Editing a minibinder against FixJ

The target is the bacterial transcriptional regulatory protein FixJ.

Target sequence: MNNKQTVYIIDDDEGIRDGLSMLFESIGQQSQSFKSGNAFLDAYNEKMTGCLVLDIRMPKMSGLEVQRKLKQLNCTMPIIFITGHGDIPMAVEAMRLGAIDFIRKPFNEQVLLDRINEALVLDEKQHATKSNEHKEKSKVDSLSTREREVFERVTDGSMNKVIAADLGISERTVEVHRSHVMEKLEARTLAQLVRIKIMYEQLA

Starting binder sequence: MVEEFYKKAAELKKAIKNDESDEKIDKLKREFVRLYNKLMPNGELSEEIEEEFDEVLEEAFEKLFDREERKRQ

In silico complex, binder last:
């Protein structure tokens, strides 16, 4: 059970929204419902975590249009589509755009819950990747001035002898700083340091 | 990964042709979609792969939806 994630329900049918809200409440899963795609998009922000249960045929803005707009916003929350009618071309399009599944109404509650659990696991994995990037950035920011200078040059491919000459210190002192960099960044290999440098530059 | 994609496509098509259970077809369908999604960010999506994806996935949905419709009668 993941009480930090929300299942967002987007369906113009009040009965569907109420039924799903009651289902999620009964199992302790946080949820929030919206009566239209526009209502959800107006409320959307990048800090939202969870998944969507999204109706395909809605007035004014279809579920596929919502999916496309969320993709443009770089939303990574997985989507499970539901519909009152099977429409295979729409199902294929939804899946090409990355939807988890496309399910007909009326649906089996256990099948839906299984898909939601899968979606929440995927969302958590994607969110953990972003959290890890912030942790790595903090480690780089913790480097001393000298450690940073060595880190920059090591990741640019400079040998210890060159780094020592460039910084006006001994090779032994470069080795000490390099060791501290490896320790503070929790890196065991040069390749790991290079990956951290690349990630850090993308966050700057 | 392209090899895994085509292998899974073949498994799914075989399960559909052999009229295997809805549970197995649905499981293979979901695995097939996951493999397709791994190709997308790597720029490995060719026109041939897109056509295979569309064709195989349509067959899977047609099979599952047709069976569900018959159960309702």
């Amino acid at each position: 059970m993941n009480n930090k994630q929300t299942v967002y329900i987007i369906d113009d049918d009040e009965g569907i929204r109420d039924g799903l809200s009651m289902l999620f409440e009964s199992i302790g899963q946080q949820s929030q419902s919206f009566k239209s795609g526009n209502a959800f998009l107006d409320a959307y922000n990048e800090k939202m975590t969870g998944c969507l249960v999204l109706d395909i045929r809605m007035p004014k803005m279809s579920g596929l249009e919502v999916q496309r707009k969320l993709k443009q916003l770089n939303c990574t929350m997985p989507i499970i589509f539901i519909t009152g009618h099977g429409d295979i071309p729409m199902a294929v399009e939804a899946m090409r755009l990355g939807a988890i599944d496309f399910i007909r109404k009326p649906f089996n509650e256990q099948v839906l819950l299984d898909r939601i659990n899968e979606a929440l696991v995927l969302d958590e994995k994607q969110h953990a990747t972003k959290s890890n990037e912030h942790k790595e950035k903090s480690k780089v920011d913790s480097l001393s001035t000298r450690e940073r200078e060595v880190f920059e040059r090591v990741t640019d491919g400079s040998m210890n002898k060159v780094i020592a000459a460039d910084l006006g210190i001994s090779e032994r002192t470069v080795e000490v700083h390099r060791s501290h960099v490896m320790e503070k960044l929790e890196a065991r290999t040069l390749a790991q340091l290079v990956r951290i440098k690349i990630m850090y530059e993308q966050l700057a | 990964m392209v090899e895994e994609f085509y292998k899974k496509a073949a498994e799914l098509k075989k399960a559909i042709k052999n009229d295997e259970s809805d549970e197995k077809i649905d499981k293979l369908k979901r695995e097939f979609v996951r493999l397709y999604n791994k190709l997308m960010p790597n720029g490995e999506l060719s026109e041939e792969i897109e056509e295979e994806f569309d064709e195989v996935l349509e067959e899977a949905f047609e099979k599952l939806f047709d069976r569900e419709e018959r159960k309702r009668q």

Every structure and outcome here comes from computation rather than measurement.

The first candidate changes the binder's S to T at position 46, in a loop without steady target contact, and E to Y at position 62, where helix 3 meets target I88. With a budget only for predicted improvements, does it qualify? It doesn't; predicted binding is flat. T46 finds no lasting partner and Y62 still meets I88, so the starting design stays.

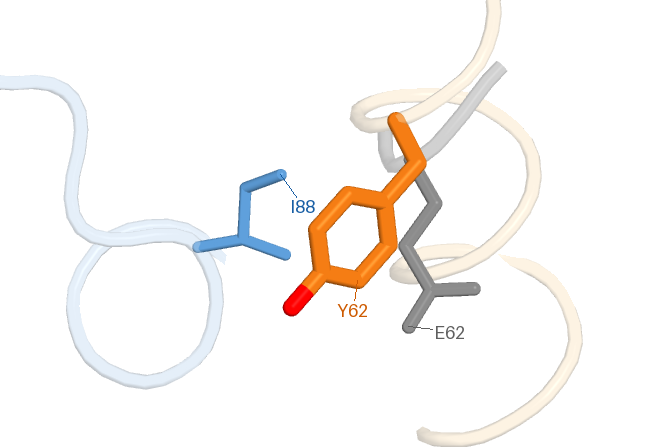
E to Y at position 62 beside target I88, with the old side chain gray, the new one orange and the target blue. Dashes in these pictures mark polar contacts in a single prediction; a bond that most other predictions lack is treated as absent in the text.

Keep or toss F to H at position 61 with F to L at position 65? Both helix 3 rings lie against target I88 and F102, and F61 also reaches target A91 and M95. Toss; predicted binding worsens sharply. No reliable bound arrangement emerges. Poorer coverage of this hydrophobic patch may be responsible, but neither edit can be blamed alone.

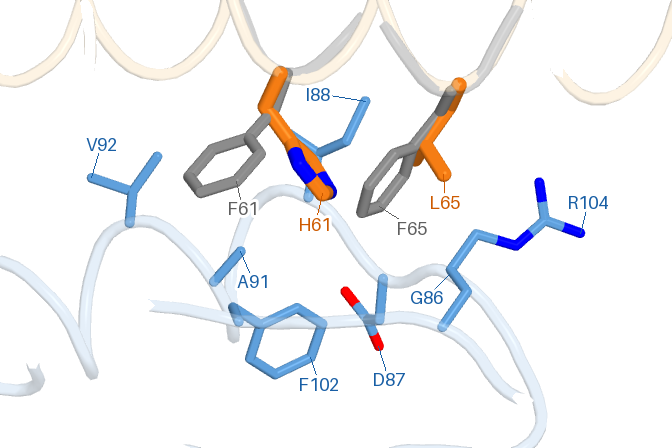
F to H at position 61 and F to L at position 65, laid onto the earlier pose near target I88, A91, F102 and R104.

Gain, loss or no change from P to Y at position 41 with D to V at position 54? P41, in helix 2, has no steady partner, while D54, in helix 3, touches target V92 and forms a salt bridge with target R96. A large predicted gain, and both edits carry forward. Y41 only grazes target Q126 and T129, while V54 rests against V92 and R96. Binder Y36 gains a hydrogen bond to the R96 backbone, and binder N37 and M40 settle against target G98 and L97, respectively. Valine may suit the nonpolar surface of V92 and the arginine's stem, though this candidate cannot separate the edits.

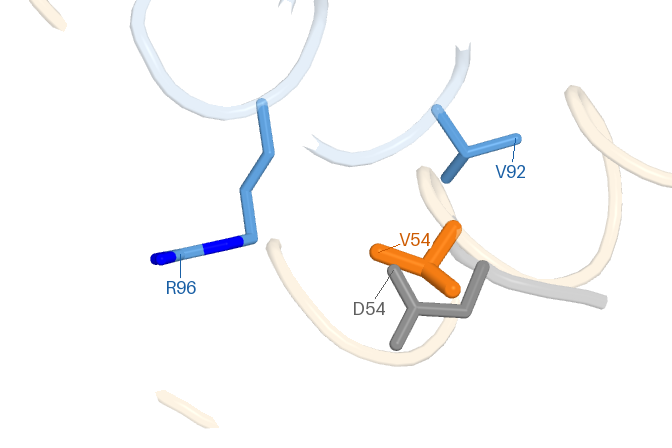
D to V at position 54, with target V92 and R96.

What affinity change is expected from V to Q at position 54, replacing that valine against target V92 and R96? A large decrease. Q54 touches only V92, and the recently gained contacts of binder Y36, N37 and M40 disappear. With Y41 still present, this suggests that a compact, nonpolar residue at 54 helps seat neighboring helix 2.

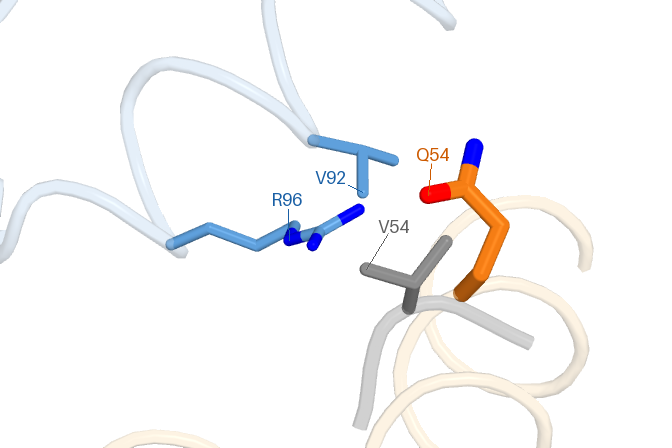
V to Q at position 54, with target V92 and R96.

Binder M40, in helix 2, lies against target L97 and G98. Does M to G at position 40 earn a place in the budget? It doesn't; predicted binding falls steeply. G40 makes no lasting contact, and binder Y36 loses its hydrogen bond and N37 its packing. Removing the side chain probably costs hydrophobic contact, and glycine may also loosen the helix.

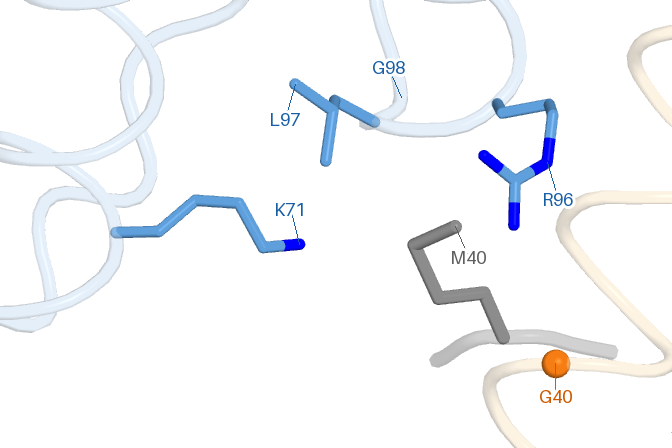
M to G at position 40, with target K71, R96, L97 and G98.

Keep or toss F to L at position 61, replacing the ring against target I88, A91, M95 and F102? Keep; predicted binding improves, making this the best design so far. L61 retains only I88, while binder L57 regains target V92 and binder R72 hydrogen-bonds to the backbone of target K105. Losing contacts does not explain a gain, but a smaller side chain that remains hydrophobic may let helix 3 settle better.

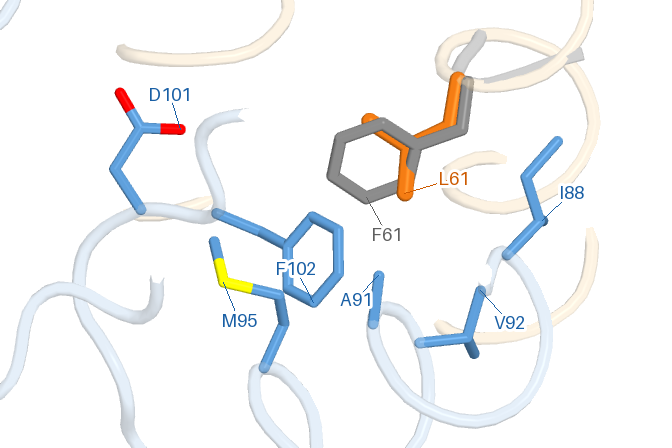
F to L at position 61, with target I88, A91, M95 and F102.

In helix 2, binder N37 touches target G98, and binder K38 has no steady partner. Gain, loss or no change from N to V at position 37 with K to A at position 38? A predicted loss. V37 merely brushes target G98, A99, I100 and L122, and A38 remains unengaged. Valine may fit this target loop less well, although either edit could contribute.

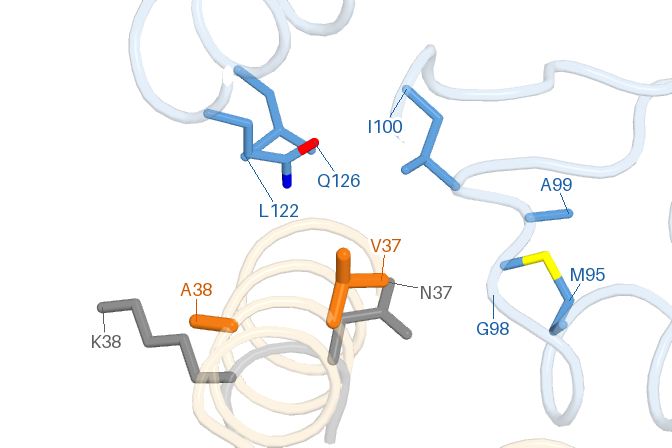
N to V at position 37 and K to A at position 38, with target G98, A99, I100 and L122.

What is the expected affinity change for K to M at position 29 with N to V at position 37? These helix 2 residues supply a salt bridge to target D101 and the contact with target G98, respectively. A large decrease. The binder shifts, M29 only skims target F102, V37 moves onto target I100, and binder Y36 lets go of target R96. Losing the charge pair plausibly adds to the damage.

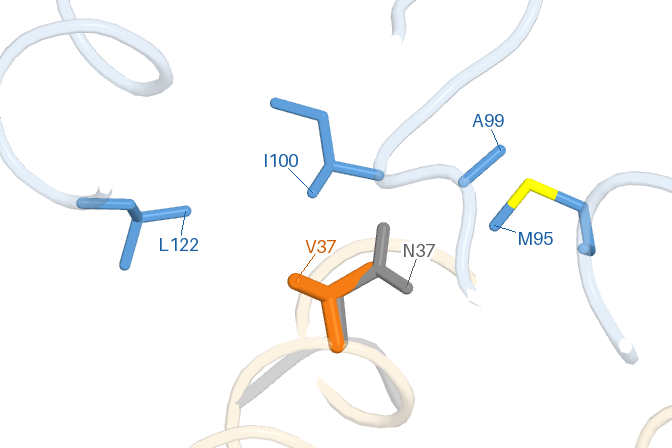
N to V at position 37, with the old binder laid onto the new pose near target M95, A99, I100 and L122.

Binder R34, in helix 2, forms a salt bridge with target E118. Does R to K at position 34 qualify as an improvement? It doesn't; predicted binding stays about level. K34 loses the bridge, which may be dispensable because binder R30 also pairs with E118.

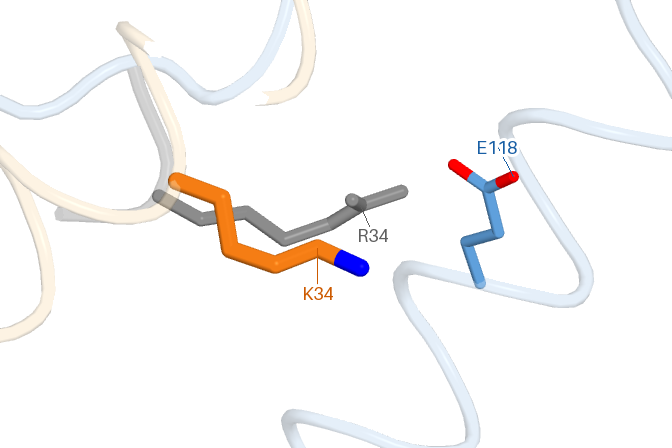
R to K at position 34, with target E118.

Keep or toss V to M at position 33 with N to V at position 37? In helix 2, V33 nestles against target M95 and I100, and N37 against target G98. Toss; predicted binding is much worse. M33 touches target M95 and D101, V37 stays on G98, and binder E58, E69 and R72 lose contacts along helix 3. The longer methionine may crowd the interface, though it is not tested alone.

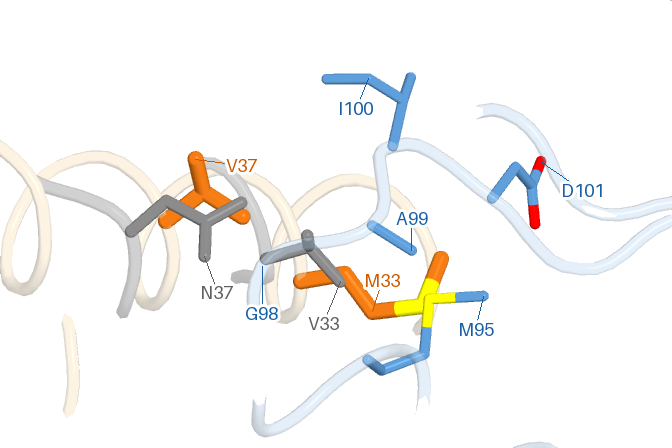
V to M at position 33 and N to V at position 37, with target M95, G98, I100 and D101.

Gain, loss or no change from N to V at position 37 alone, beside target G98? A predicted loss. V37 still touches G98, so the contacts offer little explanation. Polar asparagine may suit the loop's backbone better than a nonpolar side chain does.

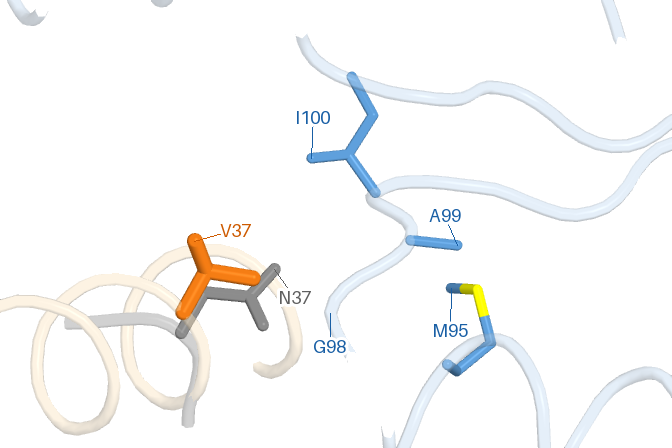
N to V at position 37, with target M95, G98, A99 and I100.

What affinity change is expected from R to K at position 34 with E to Y at position 62, whose present partners are target E118 and I88, respectively? None to speak of. K34 drops the salt bridge, Y62 keeps I88, and binder R72 loses its hydrogen bond to target K105. Neither lost interaction appears essential.

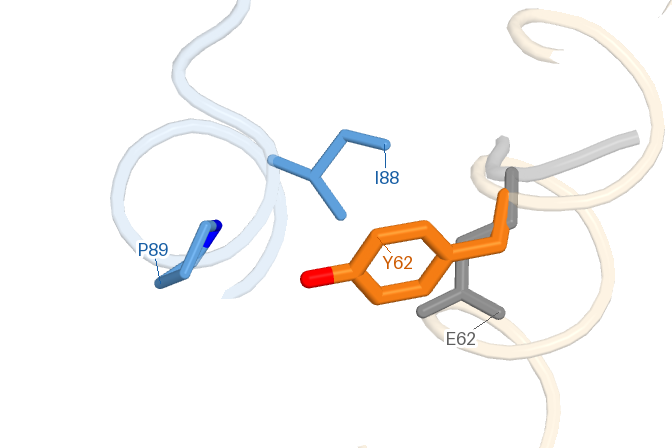
E to Y at position 62, with target I88 and P89.

Does N to M at position 37, again replacing the asparagine against target G98, deserve any of the budget? It doesn't; predicted binding drops sharply. M37 lies against target I100 instead. Both hydrophobic replacements fare worse, suggesting that this spot prefers a short, polar side chain.

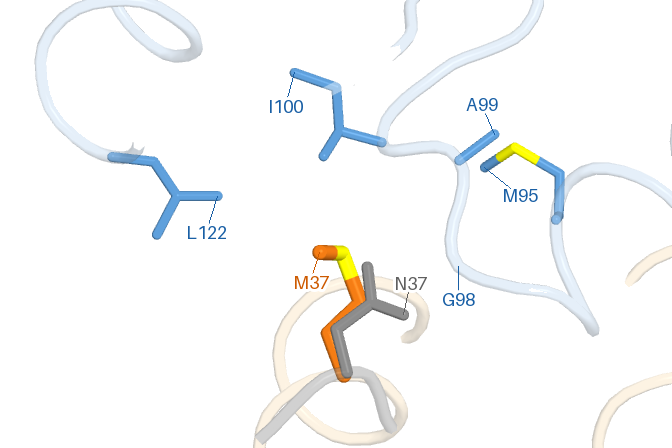
N to M at position 37, with target G98, A99, I100 and L122.

Keep or toss D to A at position 22, a helix 2 site with no steady target contact? Either; predicted binding is essentially unaffected, so the best design so far stands. A22 also has no partner, probably because it lies outside the interface.

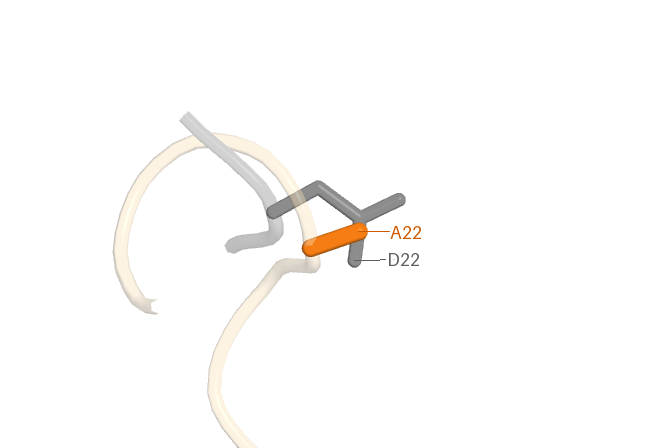
D to A at position 22, with no target residue close enough to draw.

In helix 3, binder E50 forms a salt bridge with target R96, and binder E62 touches target I88. Gain, loss or no change from E to T at position 50 with E to Y at position 62? No real change is predicted. T50 leans against R96 and Y62 against I88, so packing may compensate for the lost bridge.

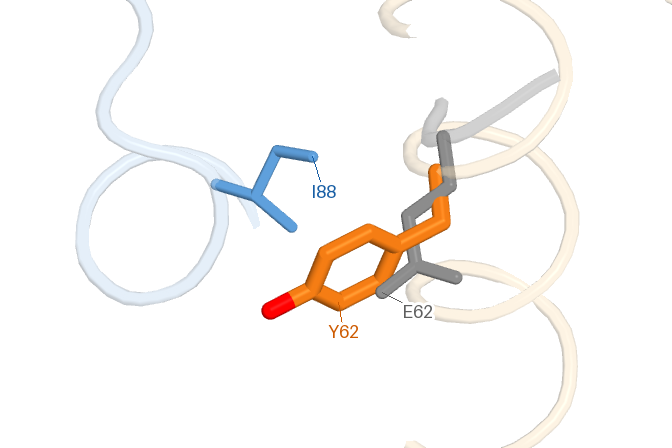
E to Y at position 62, with target I88.

What is the expected affinity change for D to E at position 26, where helix 2 forms a salt bridge with target R115? Hardly any. E26 preserves the bridge but approaches the negatively charged target D101, and binder R72 loses its backbone hydrogen bond. The extra length seems to offer no advantage.

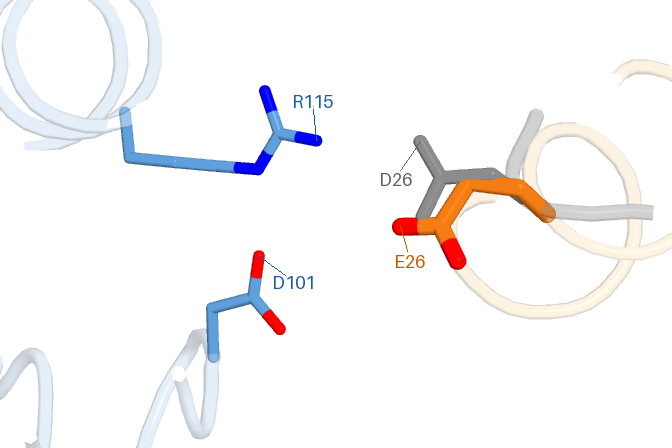
D to E at position 26, with target D101 and R115.

The best design overall carries P to Y at position 41, D to V at position 54 and F to L at position 61. It is predicted to bind far better than the start, with a confidently modelled interface.

Final binder sequence: MVEEFYKKAAELKKAIKNDESDEKIDKLKREFVRLYNKLMYNGELSEEIEEEFVEVLEEALEKLFDREERKRQ

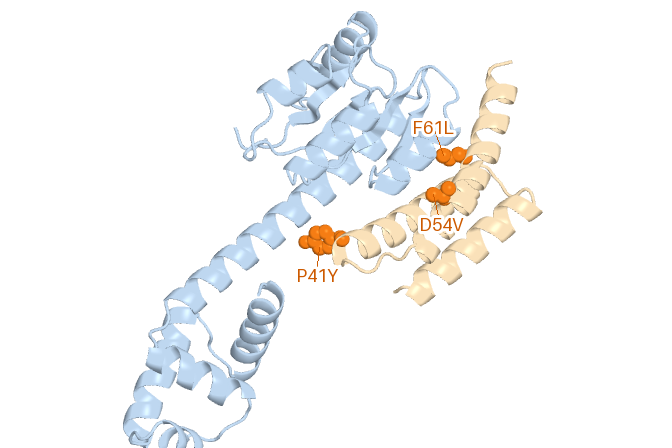
The final complex, with the target pale blue, the binder pale orange and side chains that differ from the start as orange spheres.

The predictions favor a binder that covers the target's hydrophobic I88, V92, M95, L97 and F102 with nonpolar side chains, here binder V33, M40, F53, V54, L57, L61 and F65. Single edits support valine over glutamine at 54, methionine over glycine at 40, and leucine over phenylalanine at 61. Beside target G98 they favor the short, polar N37, with binder Y36 hydrogen-bonding to the target backbone nearby. The contribution of Y41 alone is unknown.

Around this core, binder D26, K29, R30 and E69 pair with target R115, D101, E118 and R104, respectively, while binder positions 22, 26, 34, 46, 50 and 62 tolerate the edits tried without benefiting. The predictions argue against hydrophobic residues at 37, glycine at 40 and a longer polar residue at 54. Less certainly, because these edits come in pairs, they also argue against removing the charge at 29, enlarging 33, or combining histidine at 61 with leucine at 65.